The target is the PRD domain-containing protein from Anoxybacillus.

Target sequence: MQLTNDELAMLILHMSIMRKEIKKALKRNYGFFEAKKKMNVYDSILDKITSFNEKKLVHDISLDDDELGMLHAFLSSYTVEIERQAQKENMNVENSEVFQLLSHILSKVEGMQIAKMH

Starting minibinder sequence: MSKKKRSGLAYALAAYFNKKIMKIALEYLVEAMKAFEENKKQGLSPEKRQKRNLKLFRRQLKRFEKIMENE

Modelled complex:
């Protein structure tokens, strides 16, 4: 999956902001071992994207099926909730270039999931 | 119908959307929107835009980490 430098930085930022809350929710919704396993997948994504050299404009990120599934679940839920929070504050973010960075990553993840099917 | 059968993972993640944290995330997104527009007005090259964007996002992350330290 290819990410632009802006997409990469946005993903790092927002996954880092949400990390603690995701850990809490996984603990509440799954048994201890399953929650830890899912949290390790989330952290594996973060480790992969933060280890890249940001001098390049475009980066190749290799995610396995579990990581693609976690990233899809994160982005699909998060983009909806960011829009809902913006609407509550009478802001329109959906057409902004910055918000679309997240939507573009989501589209790339969906494309990669389709490509990994038989 | 299939909306009721969303994956348990998507449901579990949706529960993360604490209003305080979502407001911070939105604030940072709006700040970035303003910065992107300013960079367009200045006609910066892609390389210069990249440097400014990375600097902004890195500063936002450090700001967030400091907030969480004081909590």
């Amino acid at each position: 999956m290819q990410l632009t430098n802006d997409e990469l930085a946005m993903l790092i930022l927002h996954m880092s902001i949400m990390r603690k809350e995701i850990k809490k929710a996984l603990k509440r919704n799954y048994g201890f071992f399953e929650a830890k396993k899912k949290m390790n997948v989330y952290d594996s994504i973060l480790d992969k994207i933060t280890s890249f050299n940001e001098k390049k404009l475009v980066h190749d990120i290799s995610l396995d099926d579990d990581e693609l599934g976690m990233l899809h679940a994160f982005l699909s839920s998060y983009t909806v909730e960011i829009e809902r929070q913006a609407q509550k504050e009478n802001m329109n973010v959906e057409n902004s270039e910055v918000f679309q960075l997240l939507s573009h990553i989501l589209s790339k993840v969906e494309g990669m999931q389709i490509a990994k099917m038989h | 119908m299939s909306k009721k059968k969303r994956s348990g993972l998507a449901y579990a993640l949706a529960a993360y959307f604490n209003k305080k944290i979502m407001k911070i995330a939105l604030e940072y997104l709006v700040e970035a929107m303003k910065a992107f527009e300013e960079n367009k007005k200045q006609g910066l090259s892609p390389e210069k835009r990249q440097k400014r964007n990375l600097k902004l996002f890195r500063r936002q992350l450090k700001r967030f980490e400091k907030i969480m330290e004081n909590e």

Every structure and ranking described here comes from computation rather than experiment.

## Candidate 1: L13E/L26G

Binder Leu13 in helix 1 rests against target Ile22 and Ala73, while binder Leu26 in helix 2 covers target Gln85, Ala86, Glu89 and Met91. With both swapped, the candidate ranks far lower than the starting design, which remains the parent sequence. No reliable bound arrangement emerges. Glutamate probably brings charge into a nonpolar patch, and glycine removes a side chain and tends to loosen helices, so either could be responsible.

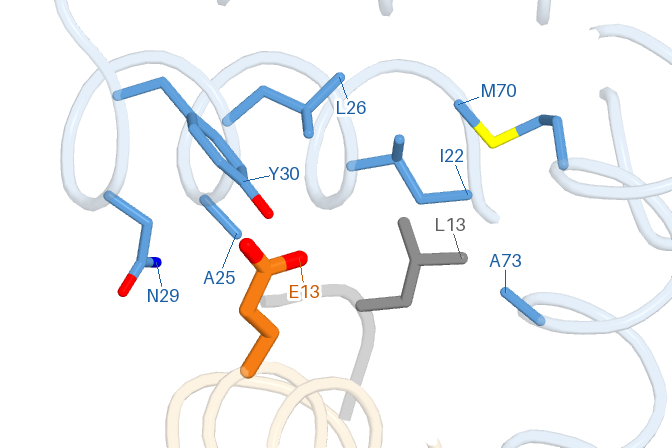
L13E is overlaid on the earlier pose near target Ile22, Ala25 and Ala73, with the old side chain gray, the new one orange and target residues blue. Each close-up shows one of several predicted models, with close polar atoms joined by dashes; the text goes by what most predictions agree on, which may be fewer bonds.

## Candidate 2: A15F/Q50M

Binder Ala15 in helix 1 has no consistent target contact, and Gln50 in helix 3 lies against target Asn5. This pair ranks far lower than the parent sequence and is dropped. Phe15 finds no regular partner, Met50 reaches target Asn5 and Phe52, and binder Asn18 leaves target Glu21. These modest shifts do not explain so large a fall.

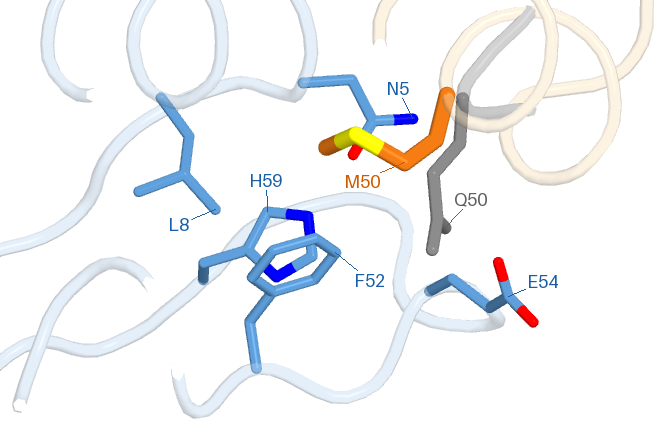
Q50M appears near target Asn5, Phe52 and Glu54, with the old binder overlaid on the new pose.

## Candidate 3: K19E/Q50E

Binder Lys19 in helix 2 sits near another positive charge, target Lys88, and binder Gln50 touches target Asn5. Glutamate at both positions ranks higher, and the candidate becomes the parent sequence. Glu19 only grazes target Gln85, so any benefit there probably comes from removing repulsion. Glu50 hydrogen-bonds to target Asn5, and binder Asn18 now does the same with target Glu21. The shares of the two swaps cannot be separated.

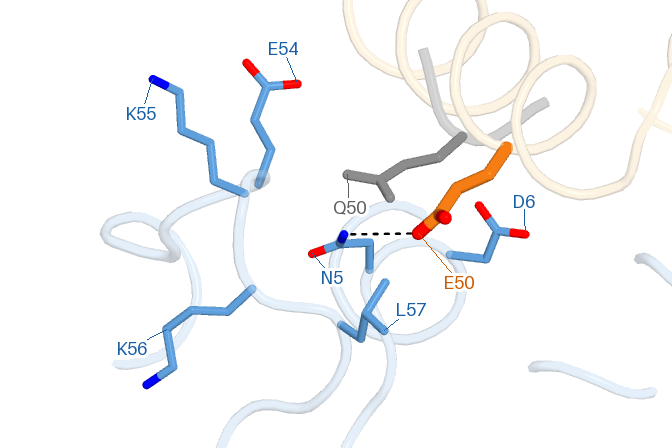
Q50E is shown beside target Asn5, Asp6 and Glu54.

## Candidate 4: I21V/F57Y

Binder Ile21 in helix 2 spans target Ile17, Met18 and Glu21, and Phe57 in binder helix 3 lies on target Ala9 and Met10. The result ranks lower, leaving the parent sequence in place. Val21 reaches only target Glu21, while Tyr57 adds target Leu13. The hydrogen bond from binder Asn18 also disappears. Valine may be too short for its patch, although a cost from burying the tyrosine hydroxyl is also possible.

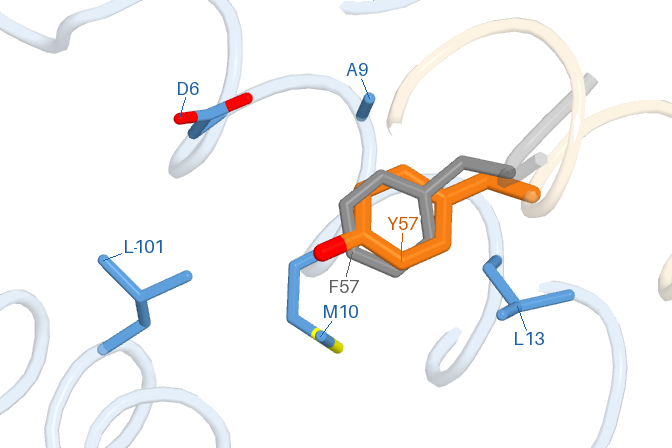
F57Y is drawn with target Ala9, Met10 and Leu13.

## Candidate 5: E19L/F36K

Both swaps fall in binder helix 2, where Glu19 brushes target Gln85 and Phe36 leans on target Glu97 and Val98. The candidate ranks far lower and is discarded. It yields no dependable model of the complex. Lysine may be a poor substitute for a ring against valine, even with an acid nearby, and Leu19 gives up a negative charge near target Lys88.

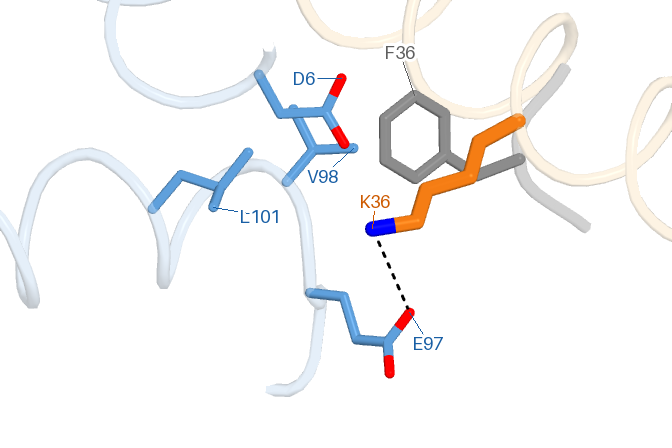
F36K is shown with target Glu97, Val98 and Leu101.

## Candidate 6: E19D/E50K

These swaps shorten binder Glu19, at the edge of target Gln85, and reverse the charge of binder Glu50, which hydrogen-bonds to target Asn5. Together they rank lower, and neither is kept. Asp19 forms a salt bridge with target Lys88, but Lys50 loses the hydrogen bond and only skims target Asp6. The loss at position 50 plausibly outweighs the new ion pair.

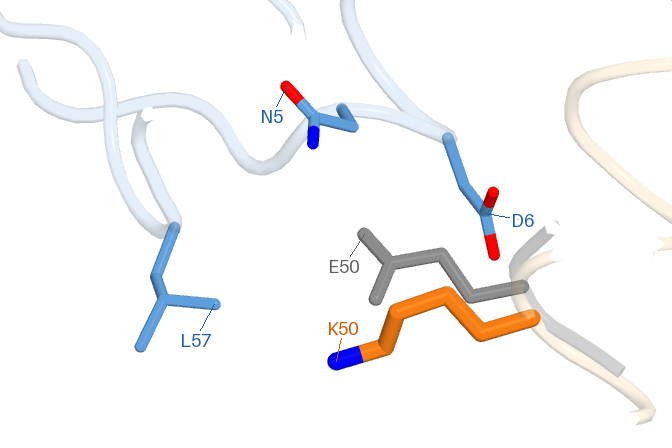
E50K appears beside target Asn5, Asp6 and Leu57.

## Candidate 7: N39D/E50K

Binder Glu50, the partner of target Asn5, again becomes lysine, now alongside a swap at Asn39, a helix 2 residue with no stable target contact. Against the parent sequence, this candidate ranks far lower and is rejected. Asp39 stays out of the interface, Lys50 again loses the hydrogen bond, and binder Asn18 loses its own to target Glu21. Binder Glu19 gains a salt bridge to target Lys88. Two setbacks sharing E50K suggest that lysine is unsuitable here, though neither tests it alone.

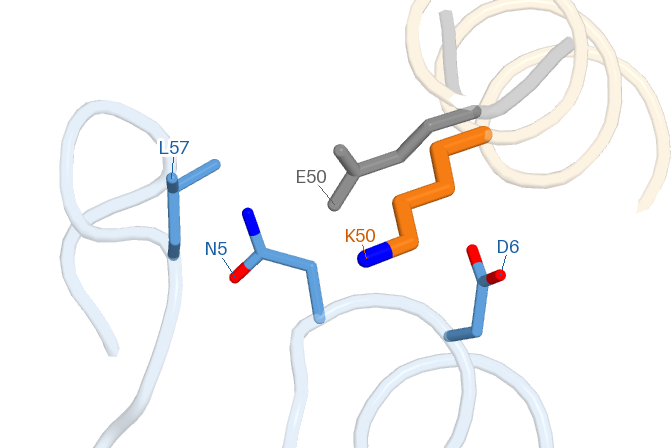
Target Asn5, Asp6 and Leu57 are drawn around E50K.

## Candidate 8: F36L/R58P

Binder Phe36 contacts target Glu97 and Val98, and Arg58 in binder helix 3 forms a salt bridge with target Glu54. Swapping both gives a far lower rank, so the parent sequence stands. Leu36 retains both neighbors, whereas Pro58 has no lasting contact. Proline is the likelier culprit, since it removes the salt bridge and lacks the backbone NH needed for helical hydrogen bonding.

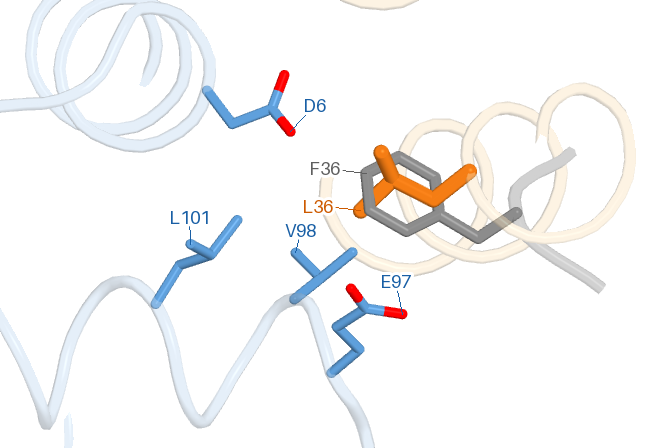
F36L is shown near target Glu97, Val98 and Leu101.

## Candidate 9: M1D/L29I

Met1, in the binder's N-terminal loop, touches target Ile114. Leu29 in binder helix 2 sits among target Ile82, Val93, Val98 and Phe99. The candidate ranks about level with the parent sequence and is not adopted. Asp1 loses the terminal contact, and Ile29 keeps target Ile82 while trading its other neighbors for target Met10 and His14. Either both swaps matter little or their effects cancel.

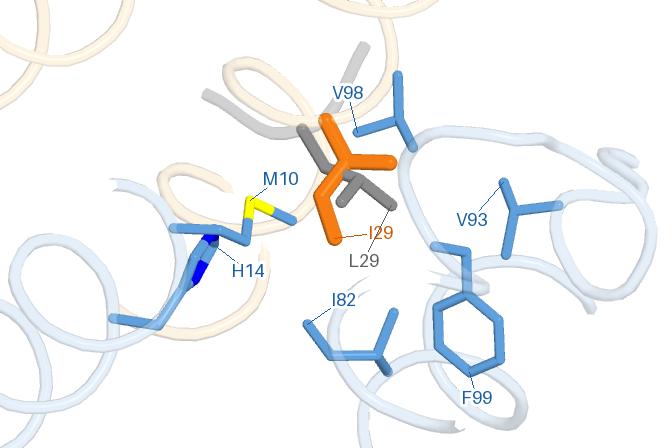
L29I is drawn among target Met10, His14, Ile82 and Phe99.

## Candidate 10: A10E/Y16F

In binder helix 1, Ala10 meets target Ala73, and Tyr16 lies along target Lys24, Ala25 and Arg28. The double swap ranks lower and is set aside. Glu10 keeps its neighbor and adds a hydrogen bond to target Ser76, while Phe16 no longer reaches target Lys24. The new bond may not repay the cost of stripping water from a carboxylate, or the tyrosine hydroxyl may be useful on this polar surface.

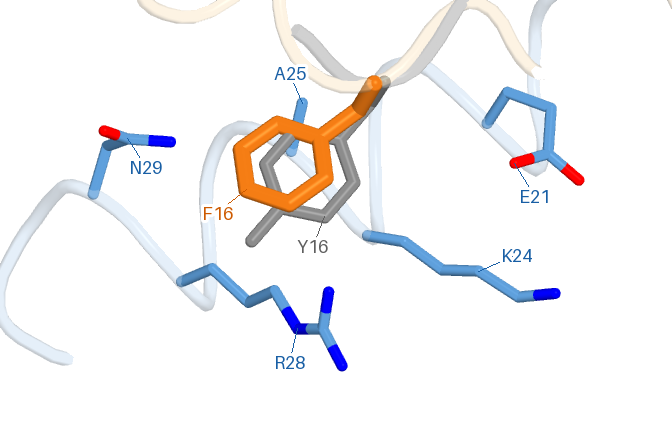
Y16F appears alongside target Lys24, Ala25 and Arg28.

## Candidate 11: L29I/M68E

Binder Leu29, surrounded by target Ile82, Val93, Val98 and Phe99, changes together with Met68 in helix 3, which rests on target Lys20. This combination ranks higher and is carried forward as the parent sequence. Ile29 again meets target Met10, His14 and Ile82. Glu68 stays against target Lys20, bringing an opposite charge close without a defined salt bridge. Since L29I brings no net gain in candidate 9, that charge match is a plausible explanation, although M68E is not isolated.

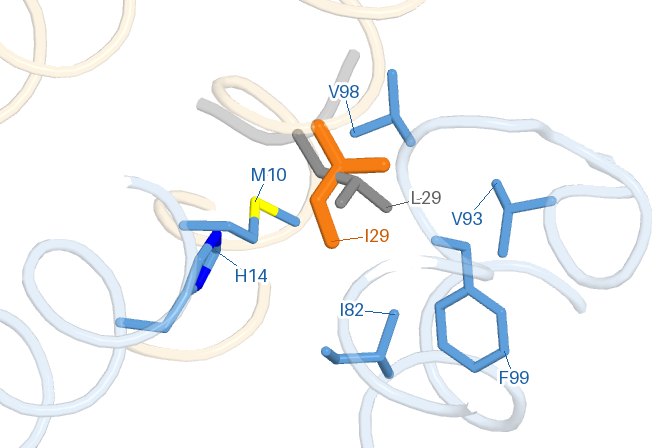
L29I is shown with target Met10, His14, Ile82, Val93 and Val98.

## Candidate 12: A10H/F17Y

Binder Ala10 touches target Ala73. Phe17, in the loop after binder helix 1, nestles among target Met18, Ile22, Phe74, Ser77, Tyr78 and Glu81. A lower rank follows, and the parent sequence is retained. His10 hydrogen-bonds to target Ser76 and the backbone of target Ser77. Tyr17 also bonds to that Ser77 but loses target Phe74. As in candidate 10, extra hydrogen bonds bring no advantage, perhaps because larger polar groups disturb a close nonpolar fit.

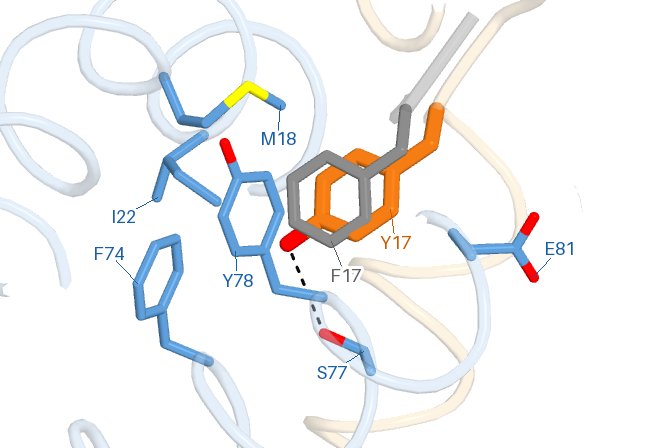
F17Y is drawn among target Met18, Phe74, Ser77 and Tyr78.

## Candidate 13: F64I/E68D

In binder helix 3, Phe64 lies on target Ile17 and Glu68 on target Lys20. The candidate ranks lower and goes no further. Ile64 touches target Ser16 and Ile17, and Asp68 makes a salt bridge with target Lys20. These local contacts do not account for the decline. Farther along the helix, binder Glu50 and Asn53 lose packing against target Asn5 and Asp6, which may reflect a small shift in its seating.

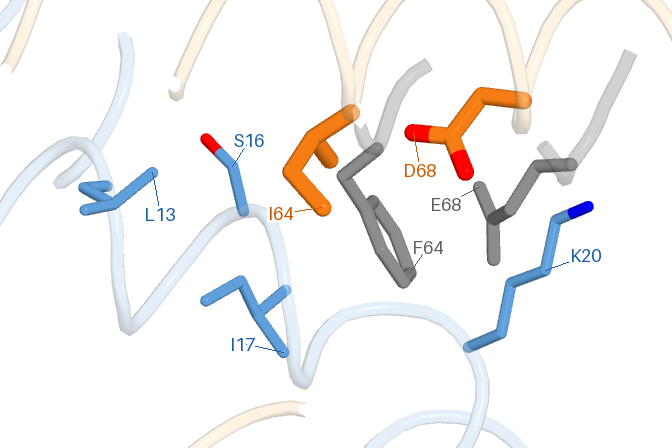
F64I/E68D appears with target Ser16, Ile17 and Lys20.

## Candidate 14: G8D/I29L

Gly8 in binder helix 1 makes only glancing contact with target Tyr30. Binder Ile29, against target Met10, His14 and Ile82, reverts to leucine. The rank is essentially unchanged, and the parent sequence keeps Gly8 and Ile29. Asp8 has no regular partner, while Leu29 returns to target Ile82, Val93, Val98 and Phe99. The pocket appears to accept either isomer, which adds indirect support for M68E as the useful swap in candidate 11.

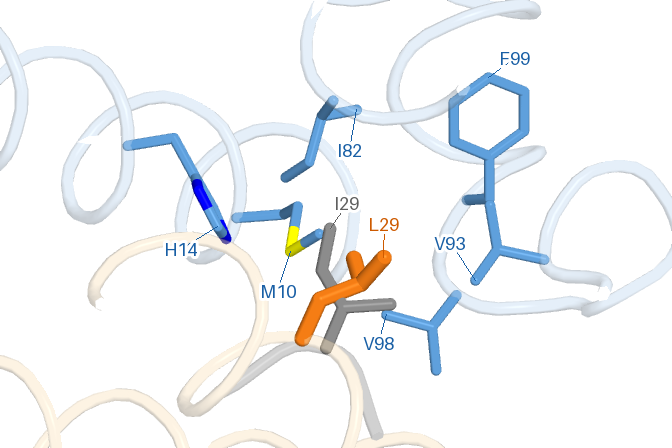
I29L is shown among target Ile82, Val93, Val98 and Phe99.

## Candidate 15: R6K/A25G

Arg6 in the binder's N-terminal loop leans on target Val80, and Ala25 in binder helix 2 lightly contacts target His14, Met18 and Tyr78. The pair ranks far lower and is abandoned. The binder cannot be placed on the target with confidence, so no contacts explain the result. Glycine may destabilize helix 2 and leave a gap at the interface, but a contribution from R6K cannot be excluded.

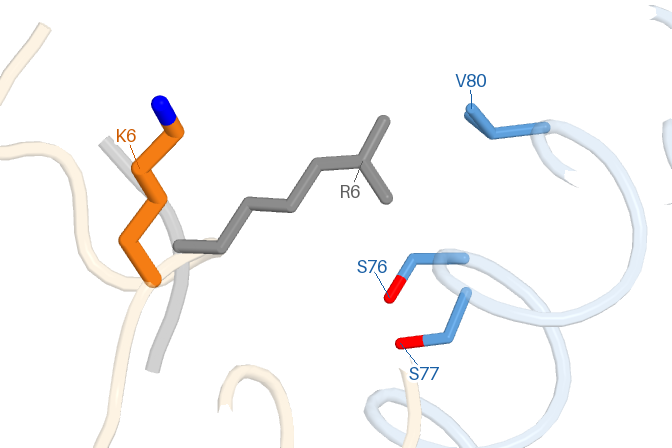
R6K is drawn near target Ser76, Ser77 and Val80.

## Candidate 16: R6N/I21N

Asparagine replaces both binder Arg6, next to target Val80, and binder Ile21, which covers target Ile17, Met18 and Glu21. This candidate ranks lower than the parent sequence, which is kept. Asn6 just brushes target His72. Asn21 retains target Met18 and hydrogen-bonds to target Glu21 but, like Val21 earlier, loses target Ile17. The recurring loss suggests that isoleucine's nonpolar reach matters, although both candidates carry a second swap.

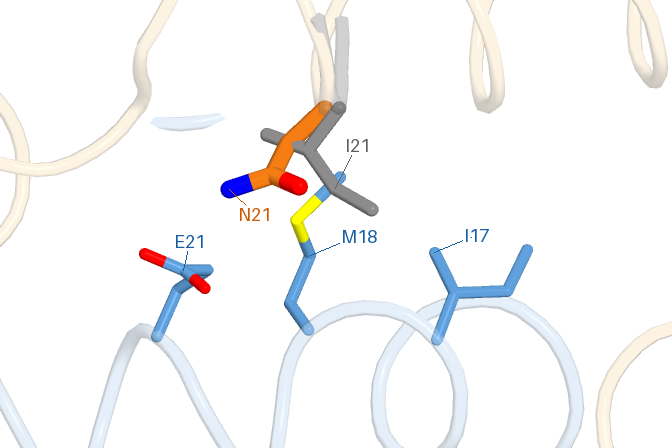
I21N appears against target Ile17, Met18 and Glu21.

## Candidate 17: R6Y/L26W

Aromatic residues replace binder Arg6, on target Val80, and binder Leu26, on target Gln85, Ala86, Glu89 and Met91. Candidate and parent sequence rank about equally, so the swaps are not retained. Tyr6 makes no persistent contact, while Trp26 keeps leucine's neighbors and adds target Val93. The site seems to have room for a larger hydrophobic group, though losses elsewhere, including binder Met22 against target Gln85, may offset any benefit.

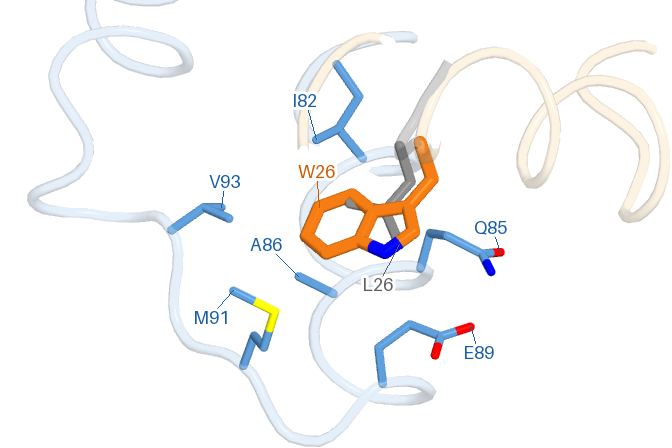
L26W is shown with target Gln85, Glu89, Met91 and Val93.

## Candidate 18: M33Q/F36L

In binder helix 2, Met33 contacts target Val93, Ser96 and Val98, and Phe36 contacts target Glu97 and Val98. The rank hardly moves, and the parent sequence stays. Gln33 hydrogen-bonds to target Ser96 and to the target backbone at Glu97 and Val98, while Leu36 touches only target Glu97. The polar bonds may compensate for reduced packing. Tolerance of F36L here also points toward R58P as the main problem in candidate 8.

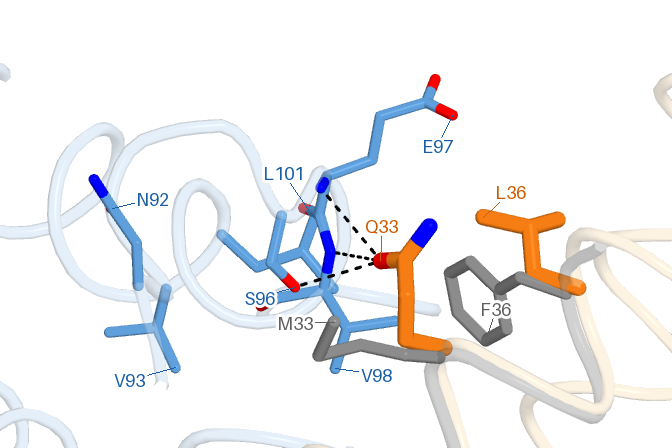
M33Q/F36L is drawn beside target Val93, Ser96, Glu97 and Val98.

## The resulting design

The best design carries K19E/L29I/Q50E/M68E, from candidates 3 and 11. It ranks far higher than the starting minibinder, and its interface is predicted with confidence.

Final sequence: MSKKKRSGLAYALAAYFNEKIMKIALEYIVEAMKAFEENKKQGLSPEKREKRNLKLFRRQLKRFEKIEENE

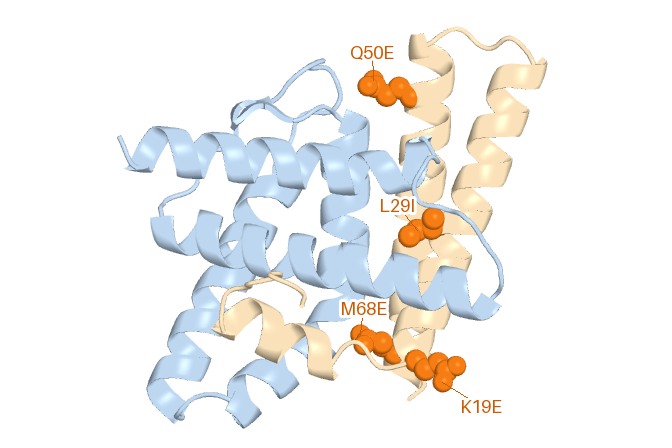
The whole final complex shows the target in pale blue and the binder in pale orange, with the K19E/L29I/Q50E/M68E side chains as orange spheres.

The predictions favor a largely nonpolar binder face spread across all three helices. Binder Leu13 and Phe17 cover target Ile22 and Phe74, with a small Ala10 and an aromatic Tyr16 alongside. In binder helix 2, Ile21 reaches target Ile17, while Met22 and Leu26 lie along the target helix bearing Gln85. Position 26 appears to accept leucine or tryptophan, and position 29 leucine or isoleucine. Binder Met33 and Phe36 cover target Val98, though a glutamine and leucine pair does about as well. Binder Phe57, Leu61 and Phe64 extend the face along helix 3.

Around this core, the favored binder has glutamate at position 19 near target Lys88, at 68 against target Lys20, and at 50 as a hydrogen-bond partner for target Asn5. It keeps Lys40 and Arg58 opposite target Glu97 and Glu54, respectively.

Because the swaps come in pairs, individual preferences remain inferences. The predictions argue against glycine or proline within helices 2 and 3, charge at binder positions 13 and 36, lysine at 50, larger polar residues at 10, and shorter or polar residues at 21. They give little reason to trade existing packing for an extra hydrogen bond or salt bridge.